The target is ketosteroid isomerase from a Telluria group bacterium, and the binder is a 68-residue minibinder.

Target sequence: MDAQDNKRLVLEGYRLFQSGDIPGMLAYAHDDAEWIGPDADAVPFAGSFHGKAEVGRFFSELLTAMHPTRFVIKDVIAENDKVVVLGEAMWMVRATGHTYDSQWVHVFTMRDDKFIRVDSLYDTASAERAFRPDRPDLTAAASALRH

Starting binder sequence, the first current lead: SKEHLFDRIVYLTYRLAKKGESKEEIFVILKDHLRVAYEDNPNLPVKPEDFSEFIERAIERYEELENQ

Every structure and every binding effect described here is computed; none has been measured.

### Arg15 and His33

Answer with up, down, or flat: how does the variant carrying Arg15 to His and His33 to Phe affect predicted binding?

Down, and by a large margin, so the starting design remains the current lead. In that lead, the binder's Arg15, on helix 1, packs against the target's Met90, hydrogen-bonds to Thr99 and forms a salt bridge with Asp101. The binder's His33, on helix 2, hydrogen-bonds to the target's Thr69 and packs on Thr69 and Met92. The variant has no reliable modelled placement, so its new contacts are unknown. A likely factor is lost polarity at position 33, since a Phe side chain cannot hydrogen-bond to Thr69. The two swaps arrive together, so their shares of the loss can't be separated.

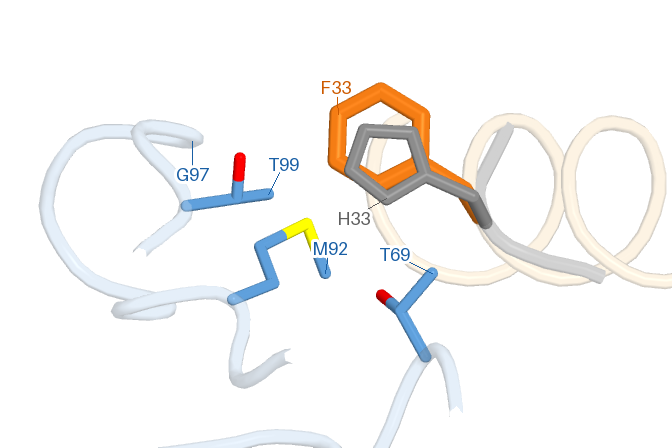
Close-up of His33 to Phe laid onto the earlier design's pose, with the old side chain in gray, the new one in orange and target residues Thr69, Met92, Gly97 and Thr99 in blue. The close-ups each come from a single predicted structure, whose polar contacts are dashed; only those that persist from model to model count as bonds in the text.

### Glu21 and His33

If Glu21 to Met and His33 to Lys were made together, would predicted binding to the target suffer?

Yes, it would suffer badly, and the current lead stands. Glu21 sits in a binder loop, where it packs on the target's Arg70 and pairs with it in a salt bridge. His33 makes the same contacts with Thr69 and Met92 as before. No dependable pose emerges for the variant, so what Met21 and Lys33 would touch can't be said. One plausible reason is charge: Met is neutral and can't replace the salt bridge to Arg70.

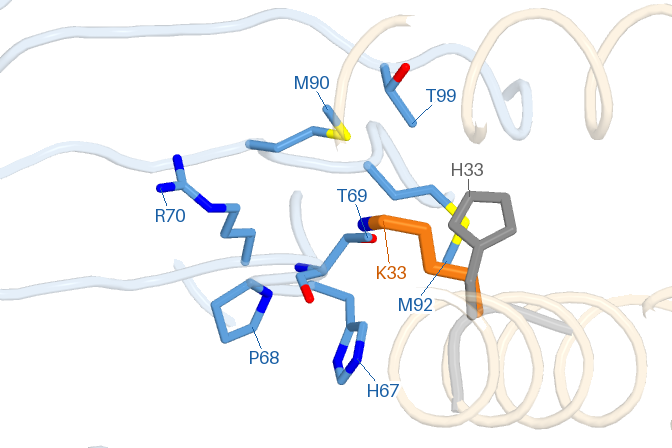
Close-up of His33 to Lys laid onto the earlier design's pose, with target residues His67, Pro68, Thr69, Arg70, Met90, Met92 and Thr99.

### Glu21 and Asp40

What happens to predicted binding of the target when the binder carries Glu21 to Asp and Asp40 to Lys?

It probably deteriorates, and steeply; the current lead is unchanged. The first swap keeps a negative charge opposite the target's Arg70 but on a shorter side chain. The second reverses the charge near the end of helix 2, where the binder's Asp40 packs on the target's Arg94 and forms a salt bridge with it. The model can't place this variant with any certainty. The likeliest problem is Lys40, whose positive charge would repel Arg94, but the variant doesn't show whether Asp21 does harm too.

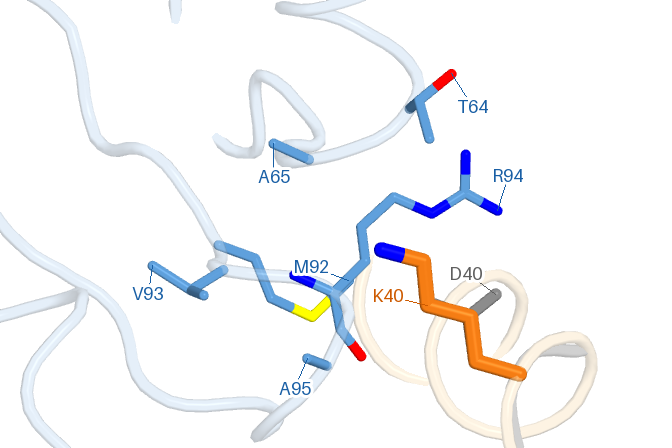
Close-up of Asp40 to Lys laid onto the earlier design's pose, with target residues Thr64, Ala65, Met92, Val93, Arg94 and Ala95.

### Ala37 and Leu65

In what direction, if any, would Ala37 to Leu plus Leu65 to Glu move predicted binding to the target?

Upward, by a clear step, and this variant becomes the current lead. On helix 2, the binder's Ala37 makes only slight contact with the target's Met92, while Leu37 packs against it properly. On helix 3, the binder's Leu65 has a similarly faint contact with the target's Arg146; Glu65 packs there and adds a salt bridge. Both changes seem to suit their neighbors, a larger greasy side chain beside Met and a negative one beside Arg, though the gain can't be divided between them.

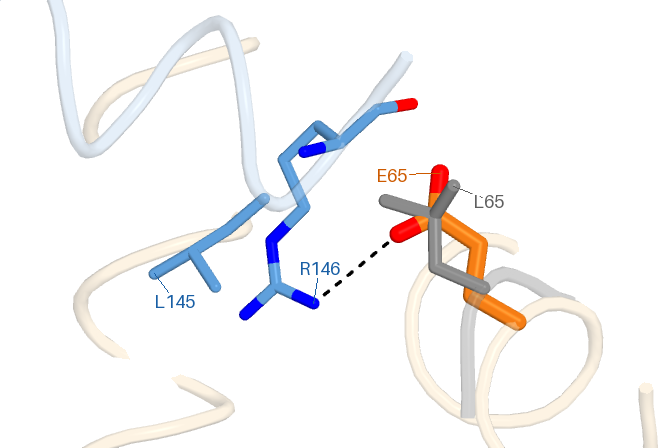
Close-up of Leu65 to Glu, with target residues Leu145 and Arg146.

### Val10 and Leu12

Do Val10 to Ile and Leu12 to Ser together reduce the binder's predicted affinity for the target?

Yes, affinity seems to fall sharply, and the current lead holds its place. Both positions are on helix 1. Val10 has no steady target contact, whereas Ile10 packs on the target's Leu145. Leu12 packs on the target's Thr99, and Ser12 loses that contact. Elsewhere, the binder's Arg8 gains a salt bridge with the target's Asp134, but Tyr11 comes off Leu145, Arg15 off Met90 and Glu21 off Arg70. Ser is small and polar, so it probably fills the space left by Leu poorly; whether Ile10 adds to the damage is unclear.

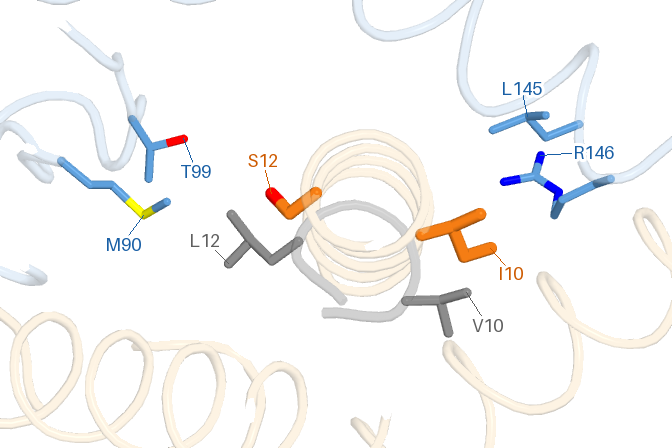
Close-up of Leu12 to Ser and Val10 to Ile, with target residues Met90, Thr99, Leu145 and Arg146.

### Ile29 and Asn41

Does predicted binding survive Ile29 to Tyr and Asn41 to Phe intact?

Yes, and it improves clearly, so this variant takes over as the current lead. On helix 2, the binder's Ile29 packs on the target's Thr69, while Tyr29 packs on Arg70 instead. In the loop after that helix, Asn41 has no steady partner, but Phe41 packs on the target's Thr96. The binder's overall pose also shifts. The larger aromatic side chains probably offer more surface for packing, but neither swap is tested alone, and the shift may matter as well.

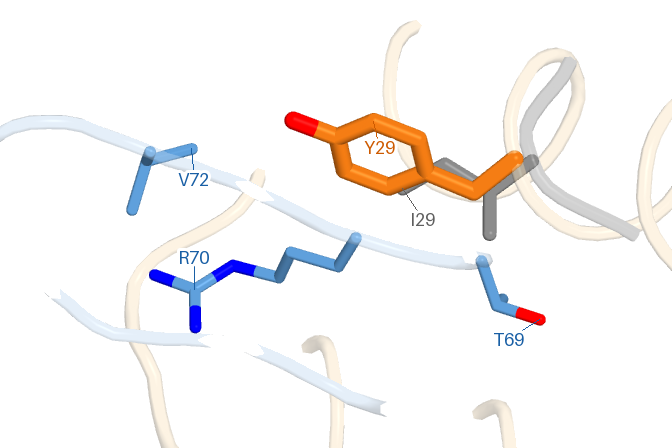
Close-up of Ile29 to Tyr, with target residues Thr69, Arg70 and Val72.

### Arg8 and Lys19

Answer with up, down, or flat: how does the variant with Arg8 to Thr and Lys19 to Asp affect predicted binding?

Down, heavily, and the current lead stays put. Both residues are on helix 1. The side chain of the binder's Arg8 hydrogen-bonds to the backbone of the target's Gly97, and Lys19 packs on Arg70. The variant gives no pose worth trusting, so the fate of these contacts is unknown. Thr is much shorter than Arg and may not reach Gly97. How much Asp19 contributes remains open.

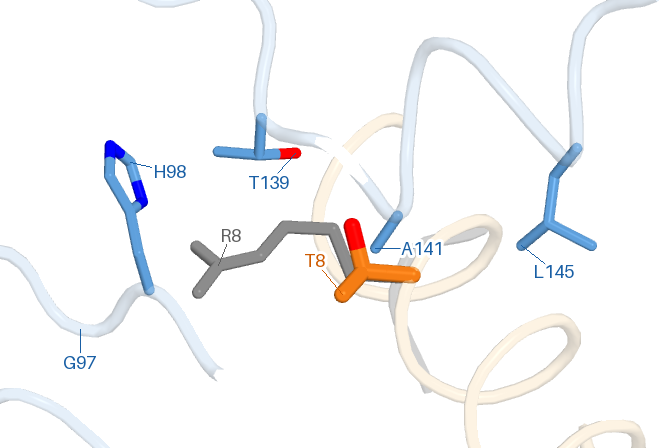
Close-up of Arg8 to Thr laid onto the earlier design's pose, with target residues Gly97, His98, Thr139, Ala141 and Leu145.

### Leu16 and Asp40

If Leu16 to Met and Asp40 to Glu were made, would predicted binding to the target suffer?

Yes, severely, and the current lead is kept. The binder's Leu16, on helix 1, packs on the target's Arg70 and Met90; Asp40 packs on Arg94 and holds it in a salt bridge. Both swaps look mild, since Met is still hydrophobic and Glu is still negative. Yet the modelled complex is too uncertain to read, and the lead's contacts don't explain so large a drop.

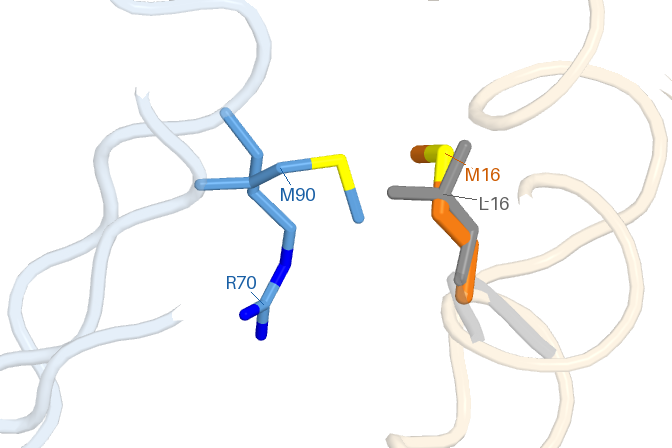
Close-up of Leu16 to Met laid onto the earlier design's pose, with target residues Arg70 and Met90.

### Arg15 and Glu39

What happens to predicted binding of the target when the binder carries Arg15 to Gln and Glu39 to Leu?

It probably deteriorates by a wide margin, leaving the current lead in place. Arg15 still packs on the target's Met90, hydrogen-bonds to Thr99 and pairs with Asp101. Glu39, on helix 2, forms a salt bridge with the target's Arg94. No firm placement is available for the variant. Gln and Leu are both neutral, so neither can rebuild the salt bridge at its position, which probably accounts for some of the loss.

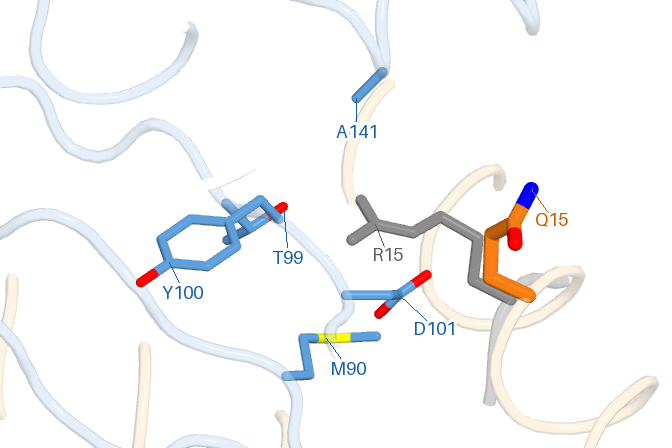
Close-up of Arg15 to Gln laid onto the earlier design's pose, with target residues Met90, Thr99, Tyr100, Asp101 and Ala141.

### Tyr11 and Leu16

In what direction, if any, would Tyr11 to Lys plus Leu16 to Phe move predicted binding to the target?

Downward, and far; the current lead doesn't change. On helix 1, the binder's Tyr11 packs on the target's Leu145, and Lys11 finds no steady contact. Phe16 keeps Leu16's packing on Arg70 and Met90 and adds Thr69. Other contacts rearrange: Arg8 reaches His147, Asp32 packs on His67, and Phe41 moves from Thr96 to Ala140, while His33 loses both its hydrogen bond to Thr69 and its packing there. A charged Lys is probably a poor match for greasy Leu145, though the bulkier Phe16 may also play a part.

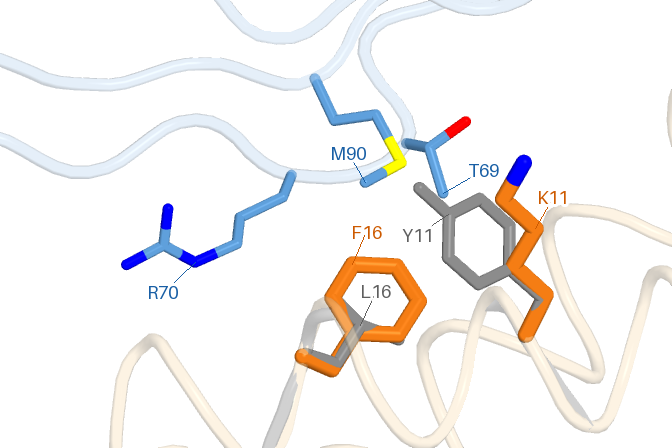
Close-up of Leu16 to Phe and Tyr11 to Lys, with the old binder laid onto the new pose and target residues Thr69, Arg70 and Met90.

### Leu12 and Glu21

Do Leu12 to Ile and Glu21 to Tyr together reduce the binder's predicted affinity for the target?

Yes, affinity seems to drop a long way, and the current lead remains. In that lead, the binder's Leu12 packs on the target's Met90 and Thr99, and Glu21 keeps its packing and salt bridge with Arg70. The variant's pose can't be relied on. Ile is as hydrophobic as Leu, so the more obvious loss is Glu21's negative charge, which Tyr doesn't supply. That is an inference, as the swaps aren't separated.

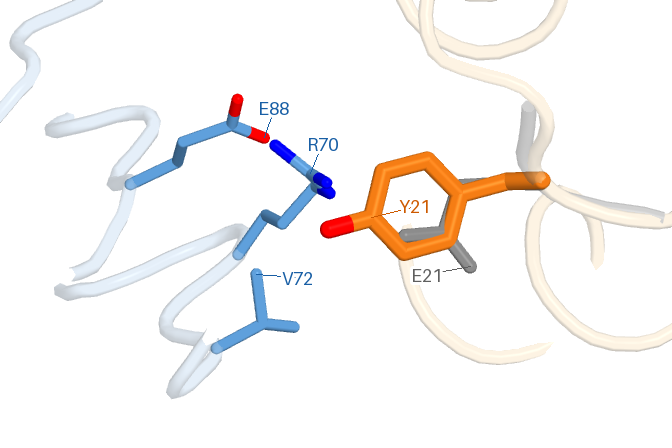
Close-up of Glu21 to Tyr laid onto the earlier design's pose, with target residues Arg70, Val72 and Glu88.

### Glu21 and Asp40 again

Does predicted binding survive Glu21 to Ile and Asp40 to Val intact?

No, it weakens greatly, and the current lead carries on. Each swap replaces an acidic binder residue with a neutral, greasy one: Glu21 faces the target's Arg70, and Asp40 faces Arg94. Again the model offers no secure placement. Losing two negative charges opposite two arginines is a reasonable explanation, without showing which loss costs more.

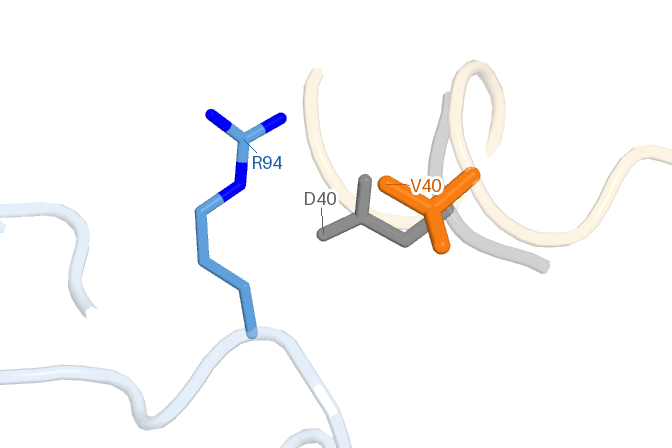
Close-up of Asp40 to Val laid onto the earlier design's pose, with target residue Arg94.

### Glu3 and Phe41

Answer with up, down, or flat: how does the variant with Glu3 to Thr and Phe41 to Ile affect predicted binding?

Down, by a large amount, so the current lead is retained. Position 3, near the start of helix 1, has no steady target contact before or after. The binder's Phe41 packs on the target's Thr96, whereas Ile41 touches nothing steadily, and the whole pose shifts. Ile is smaller and lacks an aromatic ring, which may be why the contact disappears. Glu3's silence at the interface points suspicion toward position 41 but doesn't prove it.

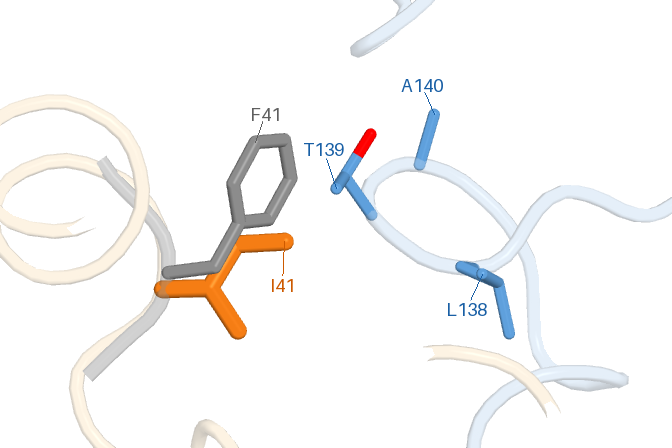
Close-up of Phe41 to Ile, with the old binder laid onto the new pose and target residues Leu138, Thr139 and Ala140.

### Lys19 and Leu37

If Lys19 to Glu and Leu37 to Met were made, would predicted binding to the target suffer?

Yes, it would suffer, though less drastically than in many other variants, and the current lead stays. The binder's Glu19 still packs on the target's Arg70, but its negative charge now lies close to Glu88. Met37 keeps Leu37's packing on Met92. Tyr29 gains contact with Thr69, while Phe41 loses Thr96. Repulsion between Glu19 and the target's Glu88 is a plausible cause, alongside the lost Phe41 contact.

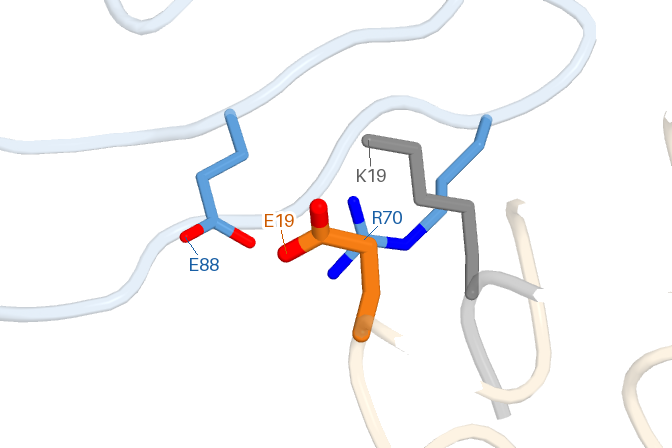
Close-up of Lys19 to Glu, with target residues Arg70 and Glu88.

### Asp7 and Arg15

What happens to predicted binding of the target when the binder carries Asp7 to Asn and Arg15 to Lys?

It probably deteriorates markedly, and the current lead is untouched. The binder's Asp7, on helix 1, only grazes the target's Leu145. Arg15 has the fuller role, with Met90, Thr99 and Asp101 as partners. Lys15 would keep the positive charge, yet no credible pose appears. The known contacts don't settle why the drop is so large.

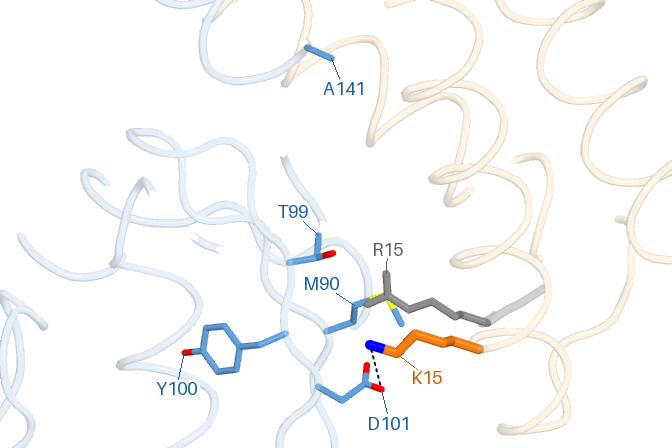
Close-up of Arg15 to Lys, with target residues Met90, Thr99, Tyr100, Asp101 and Ala141.

### Glu3 and Tyr11

In what direction, if any, would Glu3 to Tyr plus Tyr11 to Phe move predicted binding to the target?

Downward, by a clear but not extreme step, so the current lead holds. Position 3 has no steady contact with either residue. The binder's Tyr11 packs on the target's Leu145, and Phe11 does not, even though it keeps the aromatic ring. The lost contact fits the weaker prediction, but the contacts don't show why removing one hydroxyl would cause it.

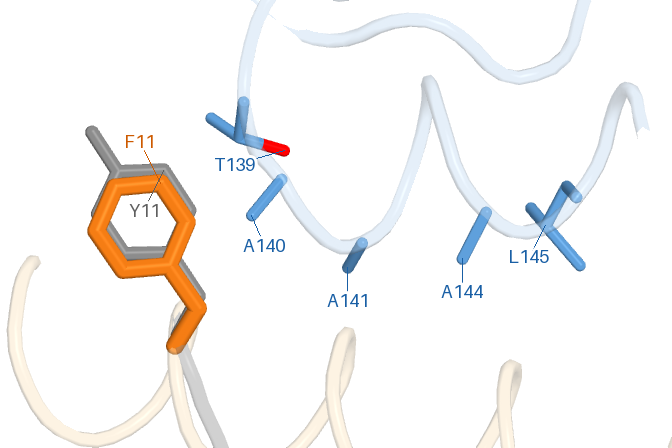
Close-up of Tyr11 to Phe, with target residues Thr139, Ala140, Ala141, Ala144 and Leu145.

### Asp7 and Glu21

Do Asp7 to His and Glu21 to His together reduce the binder's predicted affinity for the target?

Yes, affinity seems to fall steeply, and the current lead is kept. Asp7 has only its slight brush with the target's Leu145, while Glu21 packs on Arg70 and forms a salt bridge with it. The variant has no pose firm enough to interpret. His carries no negative charge to pair with Arg70, which probably matters, though Asp7 changes at the same time.

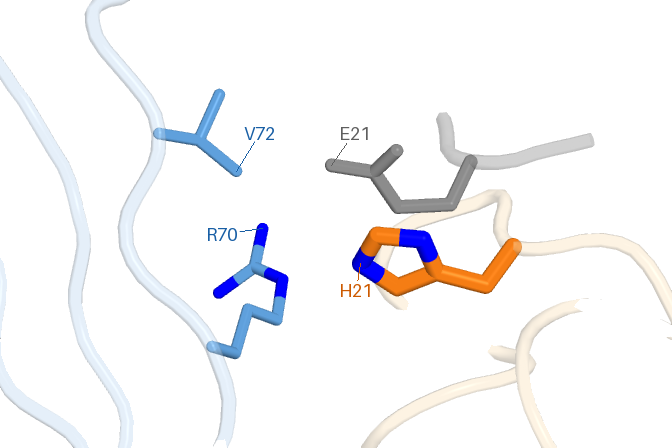
Close-up of Glu21 to His, with target residues Arg70 and Val72.

### What this target wants from a binder

The overall best is the variant that adds Tyr29 and Phe41 to the earlier Leu37 and Glu65. It is predicted to bind far better than the starting design.

Final binder sequence: SKEHLFDRIVYLTYRLAKKGESKEEIFVYLKDHLRVLYEDFPNLPVKPEDFSEFIERAIERYEEEENQ

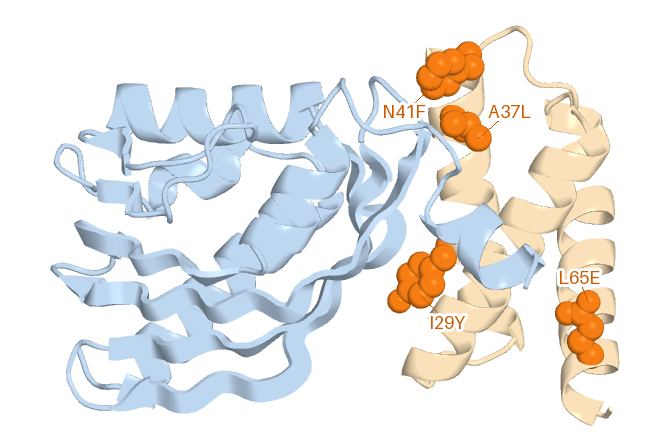
The whole final complex, with the target in pale blue, the binder in pale orange and the side chains that differ from the start as orange spheres.

The predictions favor a binder that meets the target's arginines with acids: Glu21 for Arg70, Asp40 and Glu39 for Arg94, and probably Glu65 for Arg146. Charge alone doesn't seem to be enough, because variants with Asp21 or Glu40 also fall far behind. On helix 1, they favor keeping Arg15 for Met90, Thr99 and Asp101, and Arg8 for the backbone of Gly97. Lys19 is best left positive, since both acidic replacements appear in weaker variants.

Between these charges, the target seems to want close-fitting hydrophobic and aromatic side chains: Leu12 and Leu16 near Met90, Leu37 on Met92, Tyr11 on Leu145, Tyr29 on Arg70 and Phe41 on Thr96. His33 seems worth keeping for its combined hydrogen bond and packing. What to avoid is removing or reversing a charge that has a partner, placing an acid near the target's Glu88, or putting a small or charged residue where a greasy one packs.

Every variant here carries two swaps, so these lessons describe positions that look important, not proven effects of single residues. Testing the swaps one at a time would sharpen them.